Interviewer: Which surface does this nanobody cover on its target, a Toll/interleukin-1 receptor domain-containing protein from Acinetobacter?

The target is: MTEKTKIFISYSHKNENHFLALMAHLNAIAKYNNLEIFTDQIVDIGQDLDETIQNNLKNAHMVVCIVSTDYLNSDYCVRKELEIAVEKQVIDNTKIFPIIAEECIWKRTYFGNIKCAPKDGVPVSKYENIESTYLTIVDQLMNQIERNREVEAEKKKRA

The starting binder is: QVQLVESGGGLVQAGGSLRLSCAASGRTFGIRLMGWFRQAQGKEREFVATIRRSDGTTYYTNSVKGRFTISRDDATNTVYLQMNSLKPEDTAIYYCAALVLYYLGGNYPLKFKMYWGQGTQVTVSS

A model of the two together, with the target as the first chain:
Amino acid sequence: MTEKTKIFISYSHKNENHFLALMAHLNAIAKYNNLEIFTDQIVDIGQDLDETIQNNLKNAHMVVCIVSTDYLNSDYCVRKELEIAVEKQVIDNTKIFPIIAEECIWKRTYFGNIKCAPKDGVPVSKYENIESTYLTIVDQLMNQIERNREVEAEKKKRA
Amino acid sequence: QVQLVESGGGLVQAGGSLRLSCAASGRTFGIRLMGWFRQAQGKEREFVATIRRSDGTTYYTNSVKGRFTISRDDATNTVYLQMNSLKPEDTAIYYCAALVLYYLGGNYPLKFKMYWGQGTQVTVSS
Repeated sequence: MTEKTKIFISYSHKNENHFLALMAHLNAIAKYNNLEIFTDQIVDIGQDLDETIQNNLKNAHMVVCIVSTDYLNSDYCVRKELEIAVEKQVIDNTKIFPIIAEECIWKRTYFGNIKCAPKDGVPVSKYENIESTYLTIVDQLMNQIERNREVEAEKKKRA
Repeated sequence: QVQLVESGGGLVQAGGSLRLSCAASGRTFGIRLMGWFRQAQGKEREFVATIRRSDGTTYYTNSVKGRFTISRDDATNTVYLQMNSLKPEDTAIYYCAALVLYYLGGNYPLKFKMYWGQGTQVTVSS
């Protein structure tokens, strides 16, 4: 059986509208593309929240960040999710996929030094149709997943 | 802003051992990870081992698990790589690396930057 690509969505509760727009498209294709999707919101109900979120993050192949002022102000998103994702990128080549959702100071942060979606980091909120913009972003995400799978397949042949 | 100096490389017979050292100097307060990468002739640089500064958690690439051990001395910002049961396939230039996180006030991450040493040759003869 082909293992699923595990995607962790890192976002602020205050950006629920962006999260839902992304998930509408991503969920529609997840089954057909072997995707397993995790988020920090699933664990809010009386569980050992930090440990469960960290385990899901530890196992992720890709971390999608919905970037906004609220994201950047969230200690949990930055200290507990983004920092870990960057460390994992060094250790096991986990990929970070940043989405600039709202106007914010992202260019003066780490995100200003890497490629972000949408194109040129134009915030999703500046587009006329947010839902069609997230469809385009999901297509970009799938293209990167397919490239990651090809790279991993080539490494196994050479091992 | 961060300088990394490796030592301990050399020539060794298969089955032998070497111990690499890497000392960090300069503005070391932001170091989150320190560790080792290697590059064999004709291959891309690959991750070998790293240790997290905050809690000492270690990570290894699969091909070295059980043979290599990374350790640290936080007082001197130094990491060590003990390499046992060396194989000809371990022949490479070994680079020390440090991942440094910089913040712009509060939680605004300014940069995540990798610093690299100059490398030290490890040659394992059959």

Designer: A mostly helical patch, including the target's hydrophobic Leu72, Val78, Val86, Val90 and Ile91 and charged Arg79, Glu83 and Glu87. Numbering is sequential along each chain, not by an antibody scheme. All structures and binding changes here are computed, not measured.

Interviewer: For the first step, does T58L make the binder stickier?

Designer: Yes, it is predicted to be stickier, and becomes the parent sequence. Neither threonine nor leucine at this CDR2 position makes steady contact with the target, so the contacts don't explain the gain.

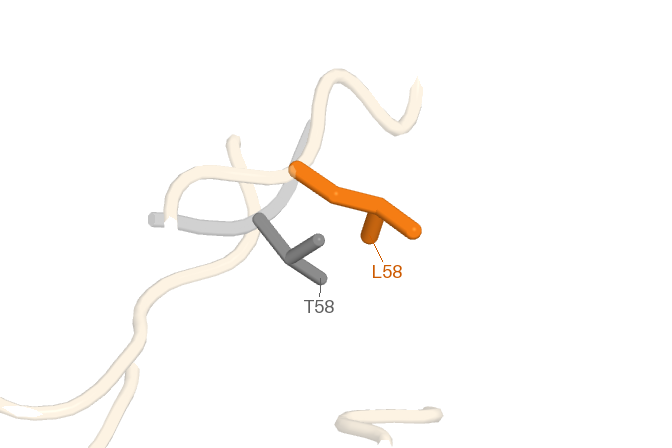
T58L, old side chain gray and new orange, with no target residue (blue in other close-ups) near enough to draw. The close-ups each come from a single predicted structure, whose polar contacts are dashed; the discussion ignores those that don't recur across predictions.

Interviewer: Is it fair to say L99H outperforms the parent sequence?

Designer: No, it underperforms in the prediction and is dropped. In CDR3, Leu99 rests against the target's Val86, Glu87 and Val90. Histidine keeps the valines but loses Glu87, and its polar ring probably suits those greasy neighbors less.

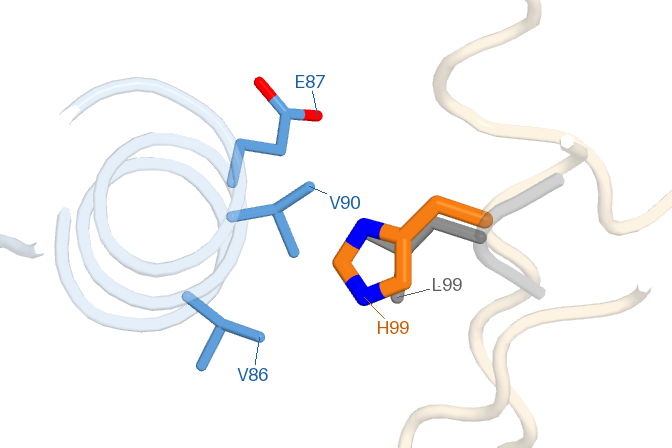
L99H with the target's Val86, Glu87 and Val90.

Interviewer: Does Y59G outperform the parent sequence?

Designer: No, predicted binding is far worse, so Tyr59 stays. Its ring in CDR2 lies against the target's Ile91, a contact glycine cannot supply. The binder's Pro109 also loses the target's Leu82. Lost hydrophobic cover and a looser backbone are plausible causes.

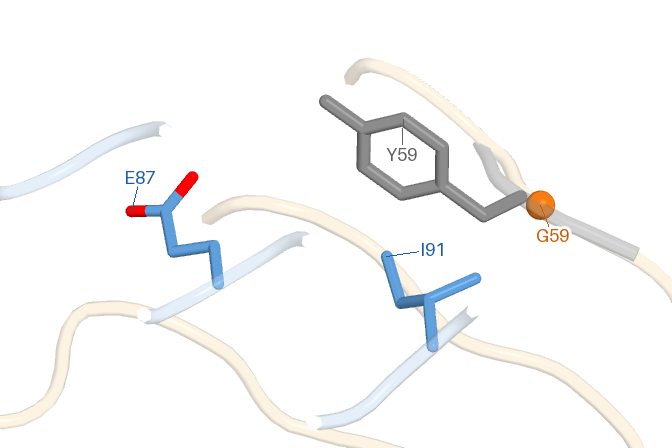
Y59G with the target's Glu87 and Ile91.

Interviewer: Would Y103L+Y108S bind less well?

Designer: Yes, less well by prediction, so both CDR3 tyrosines stay. Tyr103 lies across the target's Val78, Arg79 and Glu83 and hydrogen-bonds to Glu83, whereas leucine only grazes Arg79. Tyr108 meets the target's Leu72, Asn73 and Ile105 and hydrogen-bonds to Asn73, whereas serine just brushes Leu72. Either loss could be responsible.

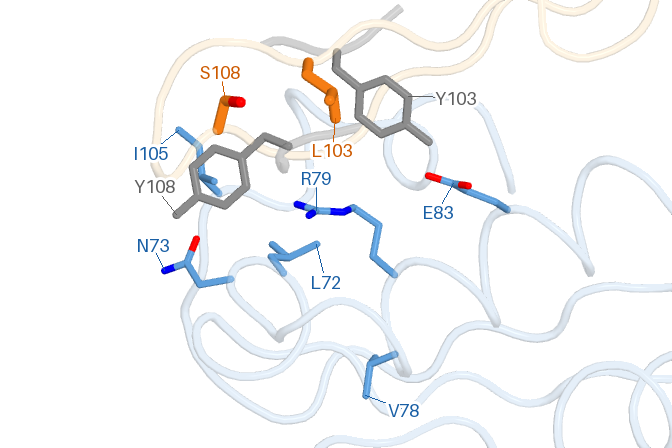
Y103L+Y108S with the target's Leu72, Asn73, Val78, Arg79, Glu83 and Ile105.

Interviewer: Is binding up, down or flat after P109V?

Designer: About flat in the prediction, and proline stays. In CDR3, Pro109 contacts the target's Leu72, Val78 and Leu82 and forms a backbone hydrogen bond with its Tyr110. Valine only skims the target's Thr109 and Tyr110, and other CDR3 contacts disappear too. The contacts don't explain why this costs so little.

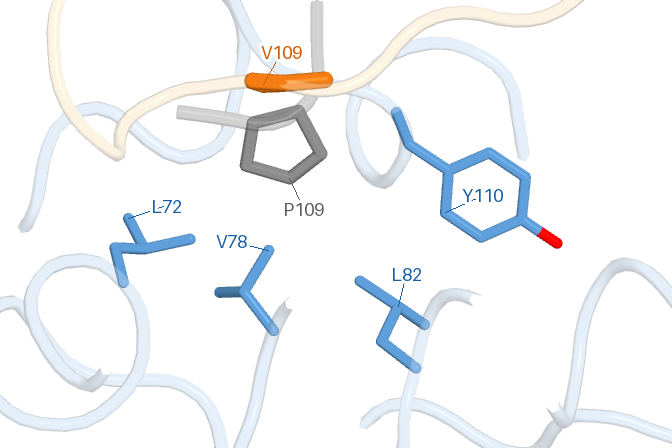
P109V with the target's Leu72, Val78, Leu82 and Tyr110.

Interviewer: Does Y103D reduce the binder's hold?

Designer: Yes, the modelled hold is reduced, so it is discarded. Aspartate loses the tyrosine's contacts with the target's Val78, Arg79 and Glu83, including the hydrogen bond. This lone substitution suggests that the ring's reach matters, and a negative charge may also be unwelcome near Glu83.

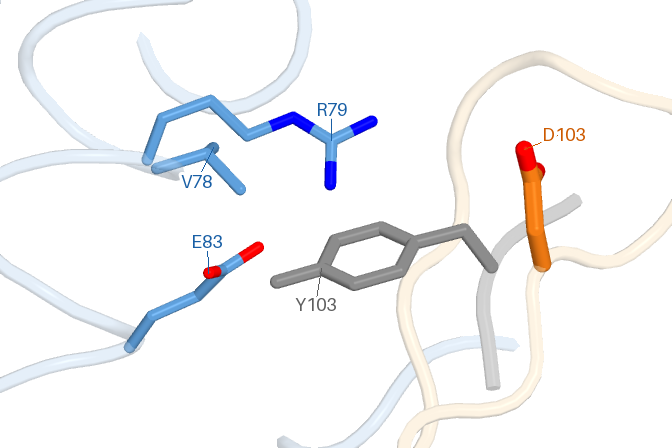
Y103D with the target's Val78, Arg79 and Glu83.

Interviewer: Does M34R+P109F make the binder stickier?

Designer: No, it is predicted to be far less sticky, and neither is kept. Phe109 trades proline's contacts and backbone hydrogen bond for the target's Ile105, Arg108 and Thr109. Position 34 in CDR1 has no steady target contact either way, but usually points into a nanobody's core, where arginine could disturb the fold. The two effects can't be separated.

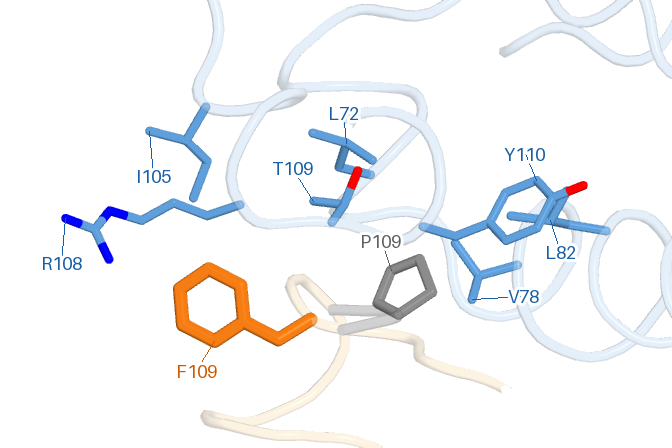
P109F with the target's Leu72, Val78, Leu82, Ile105, Arg108, Thr109 and Tyr110.

Interviewer: Is it true that L33F+P109G+F112I outperforms the parent sequence?

Designer: No, it falls far short in the prediction and is set aside. In the parent sequence, Leu33 of CDR1 touches the target's Glu87 and Ile91, while Phe112 of CDR3 meets its Leu82, Val86 and Tyr110. The variant can't be placed reliably, so its contacts are unknown. Crowding at 33, flexibility at 109 or the missing ring at 112 might each contribute.

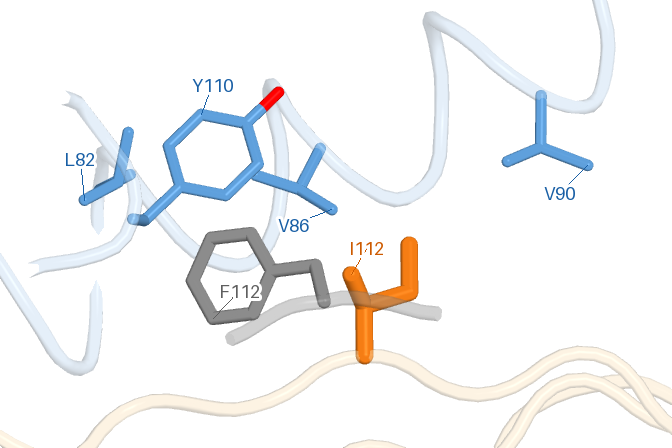
F112I with the target's Leu82, Val86, Val90 and Tyr110.

Interviewer: Does L33H+Y103R do better than the parent sequence?

Designer: No, computed binding is far worse, and the pair is dropped. Again, no dependable arrangement emerges. Histidine brings polarity where leucine meets the target's Ile91, and arginine, though it might pair with the target's Glu83, could be repelled by its Arg79. Both ideas are conjecture.

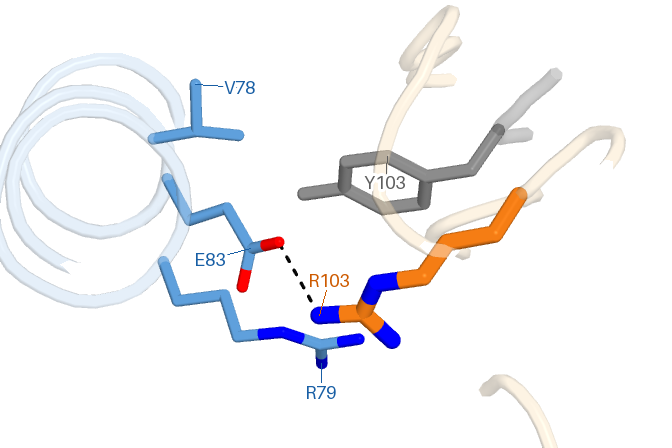
Y103R with the target's Val78, Arg79 and Glu83.

Interviewer: Would R32Y+Y103D+N107G bind less well?

Designer: Yes, that is the prediction, so the parent sequence stands. Arg32 in CDR1 forms salt bridges with the target's Glu83 and Glu87, while tyrosine merely leans on Glu87. In CDR3, Gly107 gives up asparagine's contact with the target's Asp75, and Pro109 loses its backbone hydrogen bond. Asp103 now forms a salt bridge with the target's Arg79, apparently too little compensation.

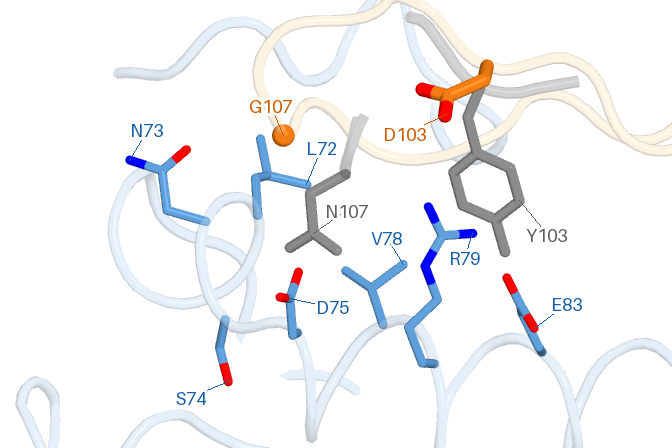
Y103D+N107G with target residues including Leu72, Asp75, Val78, Arg79 and Glu83.

Interviewer: Up, down or flat after T50I+R52Y?

Designer: Predicted binding is down, and neither CDR2 substitution is kept. Thr50 only grazes the target's Ile91, whereas isoleucine settles against both Val90 and Ile91. But Tyr52 replaces arginine's salt bridge to the target's Glu87 with simple contact, and the binder's Leu99 loses the target's Val86 and Val90. Those losses may outweigh the added packing.

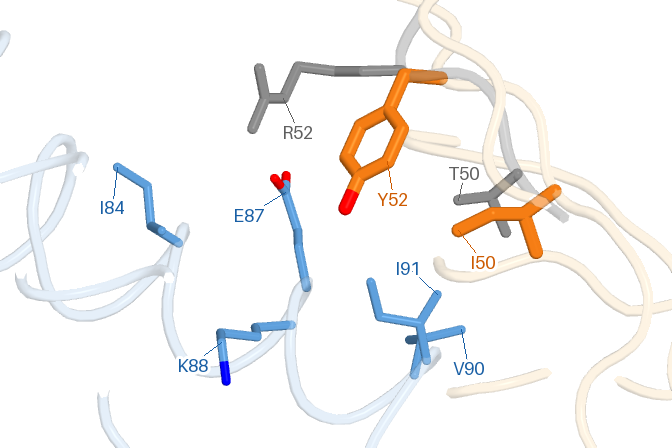
T50I+R52Y with the target's Ile84, Glu87, Lys88, Val90 and Ile91.

Interviewer: Does L101E+Y108N weaken the hold?

Designer: Yes, the computed hold weakens, so this CDR3 pair is dropped. Leu101 touches the target's Glu83, and glutamate there brings like charges together. Asn108 loses tyrosine's contacts with the target's Leu72, Asn73 and Ile105, and the binder shifts on the surface. Repulsion and lost packing could both matter.

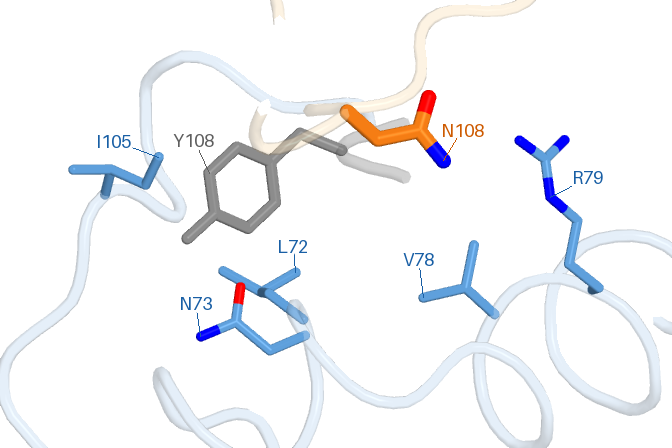
Y108N with the target's Leu72, Asn73, Val78, Arg79 and Ile105.

Interviewer: Does Y59F+L101P+Y102F make it stickier?

Designer: Yes, stickier by prediction, and all three enter the parent sequence. Phe59 still covers the target's Ile91, suggesting that the ring suffices without its hydroxyl. Pro101 has less contact with the target's Glu83 than leucine, though it might stiffen CDR3, and neither ring at 102 makes steady contact. The binder's Phe112 gains Glu83, while its Leu99 loses the target's Val90. No single substitution can take the credit.

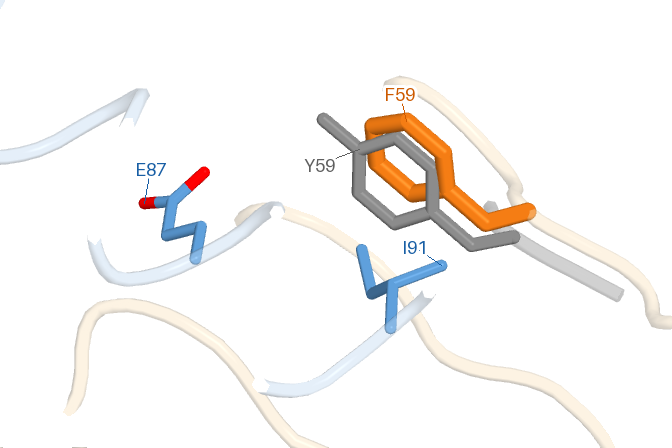
Y59F with the target's Glu87 and Ile91.

Interviewer: Is it accurate to say L99K+Y103W+K111F outperforms this parent sequence?

Designer: No, it is expected to bind far worse and is discarded. Its placement is too uncertain to assign contacts. Lys99 might bring charge near the target's valines, and Trp103 lacks the hydroxyl that can bond to the target's Glu83. Phe111 replaces a CDR3 lysine that only brushes the target's Tyr110. The cause remains unresolved.

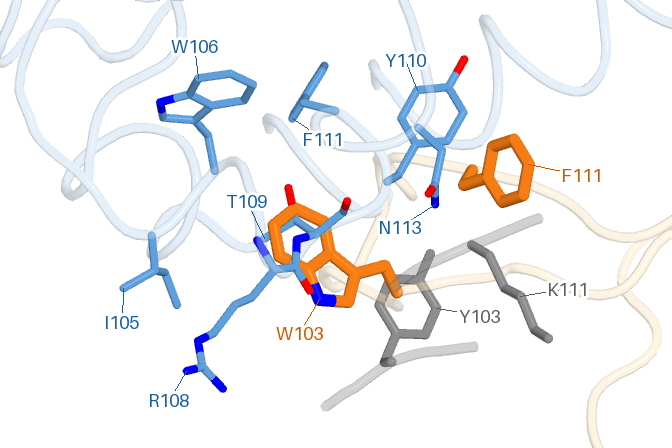
Y103W+K111F laid onto the parent sequence's pose, with target residues including Ile105, Arg108, Thr109, Tyr110 and Asn113.

Interviewer: Does Y108I+L110F outperform the parent sequence?

Designer: Yes, it is predicted to, and both are carried forward. Ile108 keeps the target's Leu72 and Thr109 but gives up Ile105 and the hydrogen bond to Asn73. Nearby in CDR3, Leu110 has a backbone hydrogen bond with the target's Tyr110, whereas Phe110 rests on the target's Thr109 and makes a backbone hydrogen bond to its Asn113. The binder's Arg32 also regains a salt bridge with the target's Glu87. Either substitution could drive the gain.

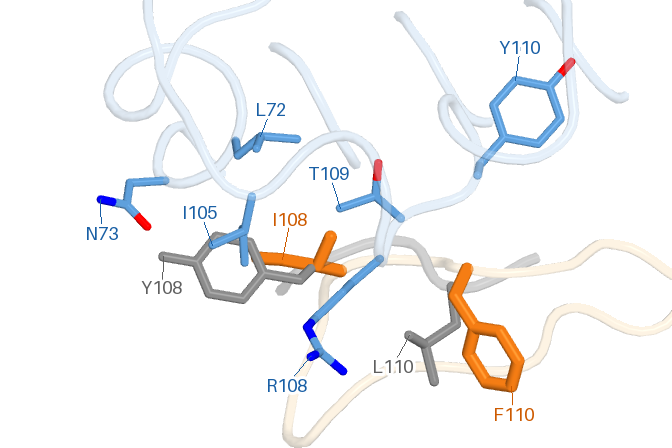
Y108I+L110F with the target's Leu72, Asn73, Ile105, Arg108, Thr109 and Tyr110.

Interviewer: Would L33I+F59Q+F110I bind less well?

Designer: Yes, far less well in the prediction, so none is adopted. The binder's Leu33 and Phe59 both meet the target's Ile91, and its Phe110 meets the target's Thr109. The variant has no trustworthy placement, so I can only infer that removing two rings and changing the branching at 33 spoils the fit.

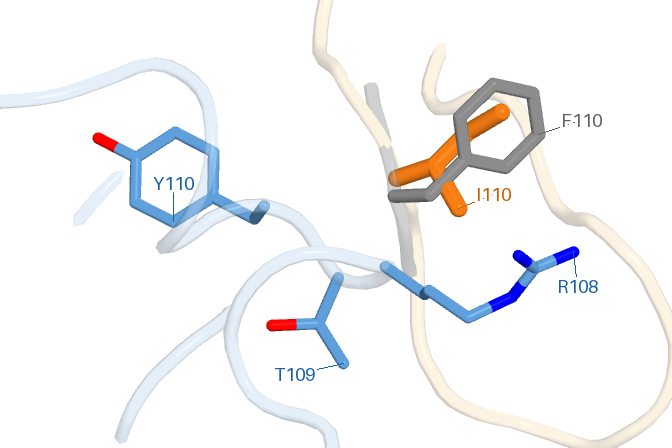
F110I with the target's Arg108, Thr109 and Tyr110.

Interviewer: Which design comes out best overall?

Designer: The one carrying T58L+Y59F+L101P+Y102F+Y108I+L110F. It is predicted to bind far better than the start, with a confidently modelled interface.

Its sequence is: QVQLVESGGGLVQAGGSLRLSCAASGRTFGIRLMGWFRQAQGKEREFVATIRRSDGTLFYTNSVKGRFTISRDDATNTVYLQMNSLKPEDTAIYYCAALVPFYLGGNIPFKFKMYWGQGTQVTVSS

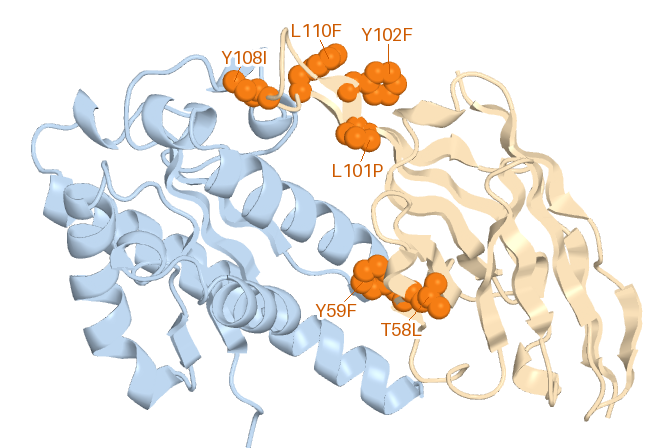
The final complex, target pale blue and binder pale orange, with side chains that differ from the start as orange spheres.

Interviewer: What does this target want from a binder?

Designer: The predictions favor hydrophobic cover for the target's Val86, Val90 and Ile91, supplied by an aromatic ring at binder position 59, leucines at 33 and 99, and Phe112. They favor binder arginines at 32 and 52 facing the target's glutamates, and Tyr103 spanning its Arg79 and Glu83. Near the target's Leu72 and Thr109, they favor the binder's hydrophobic Ile108 and Phe110 together.

Single substitutions argue against glycine at binder position 59, histidine at 99 and aspartate at 103, while valine is tolerated at 109. Less certainly, the combined steps argue against removing those arginines, putting small polar residues at 108, or placing an acid beside the target's Glu83.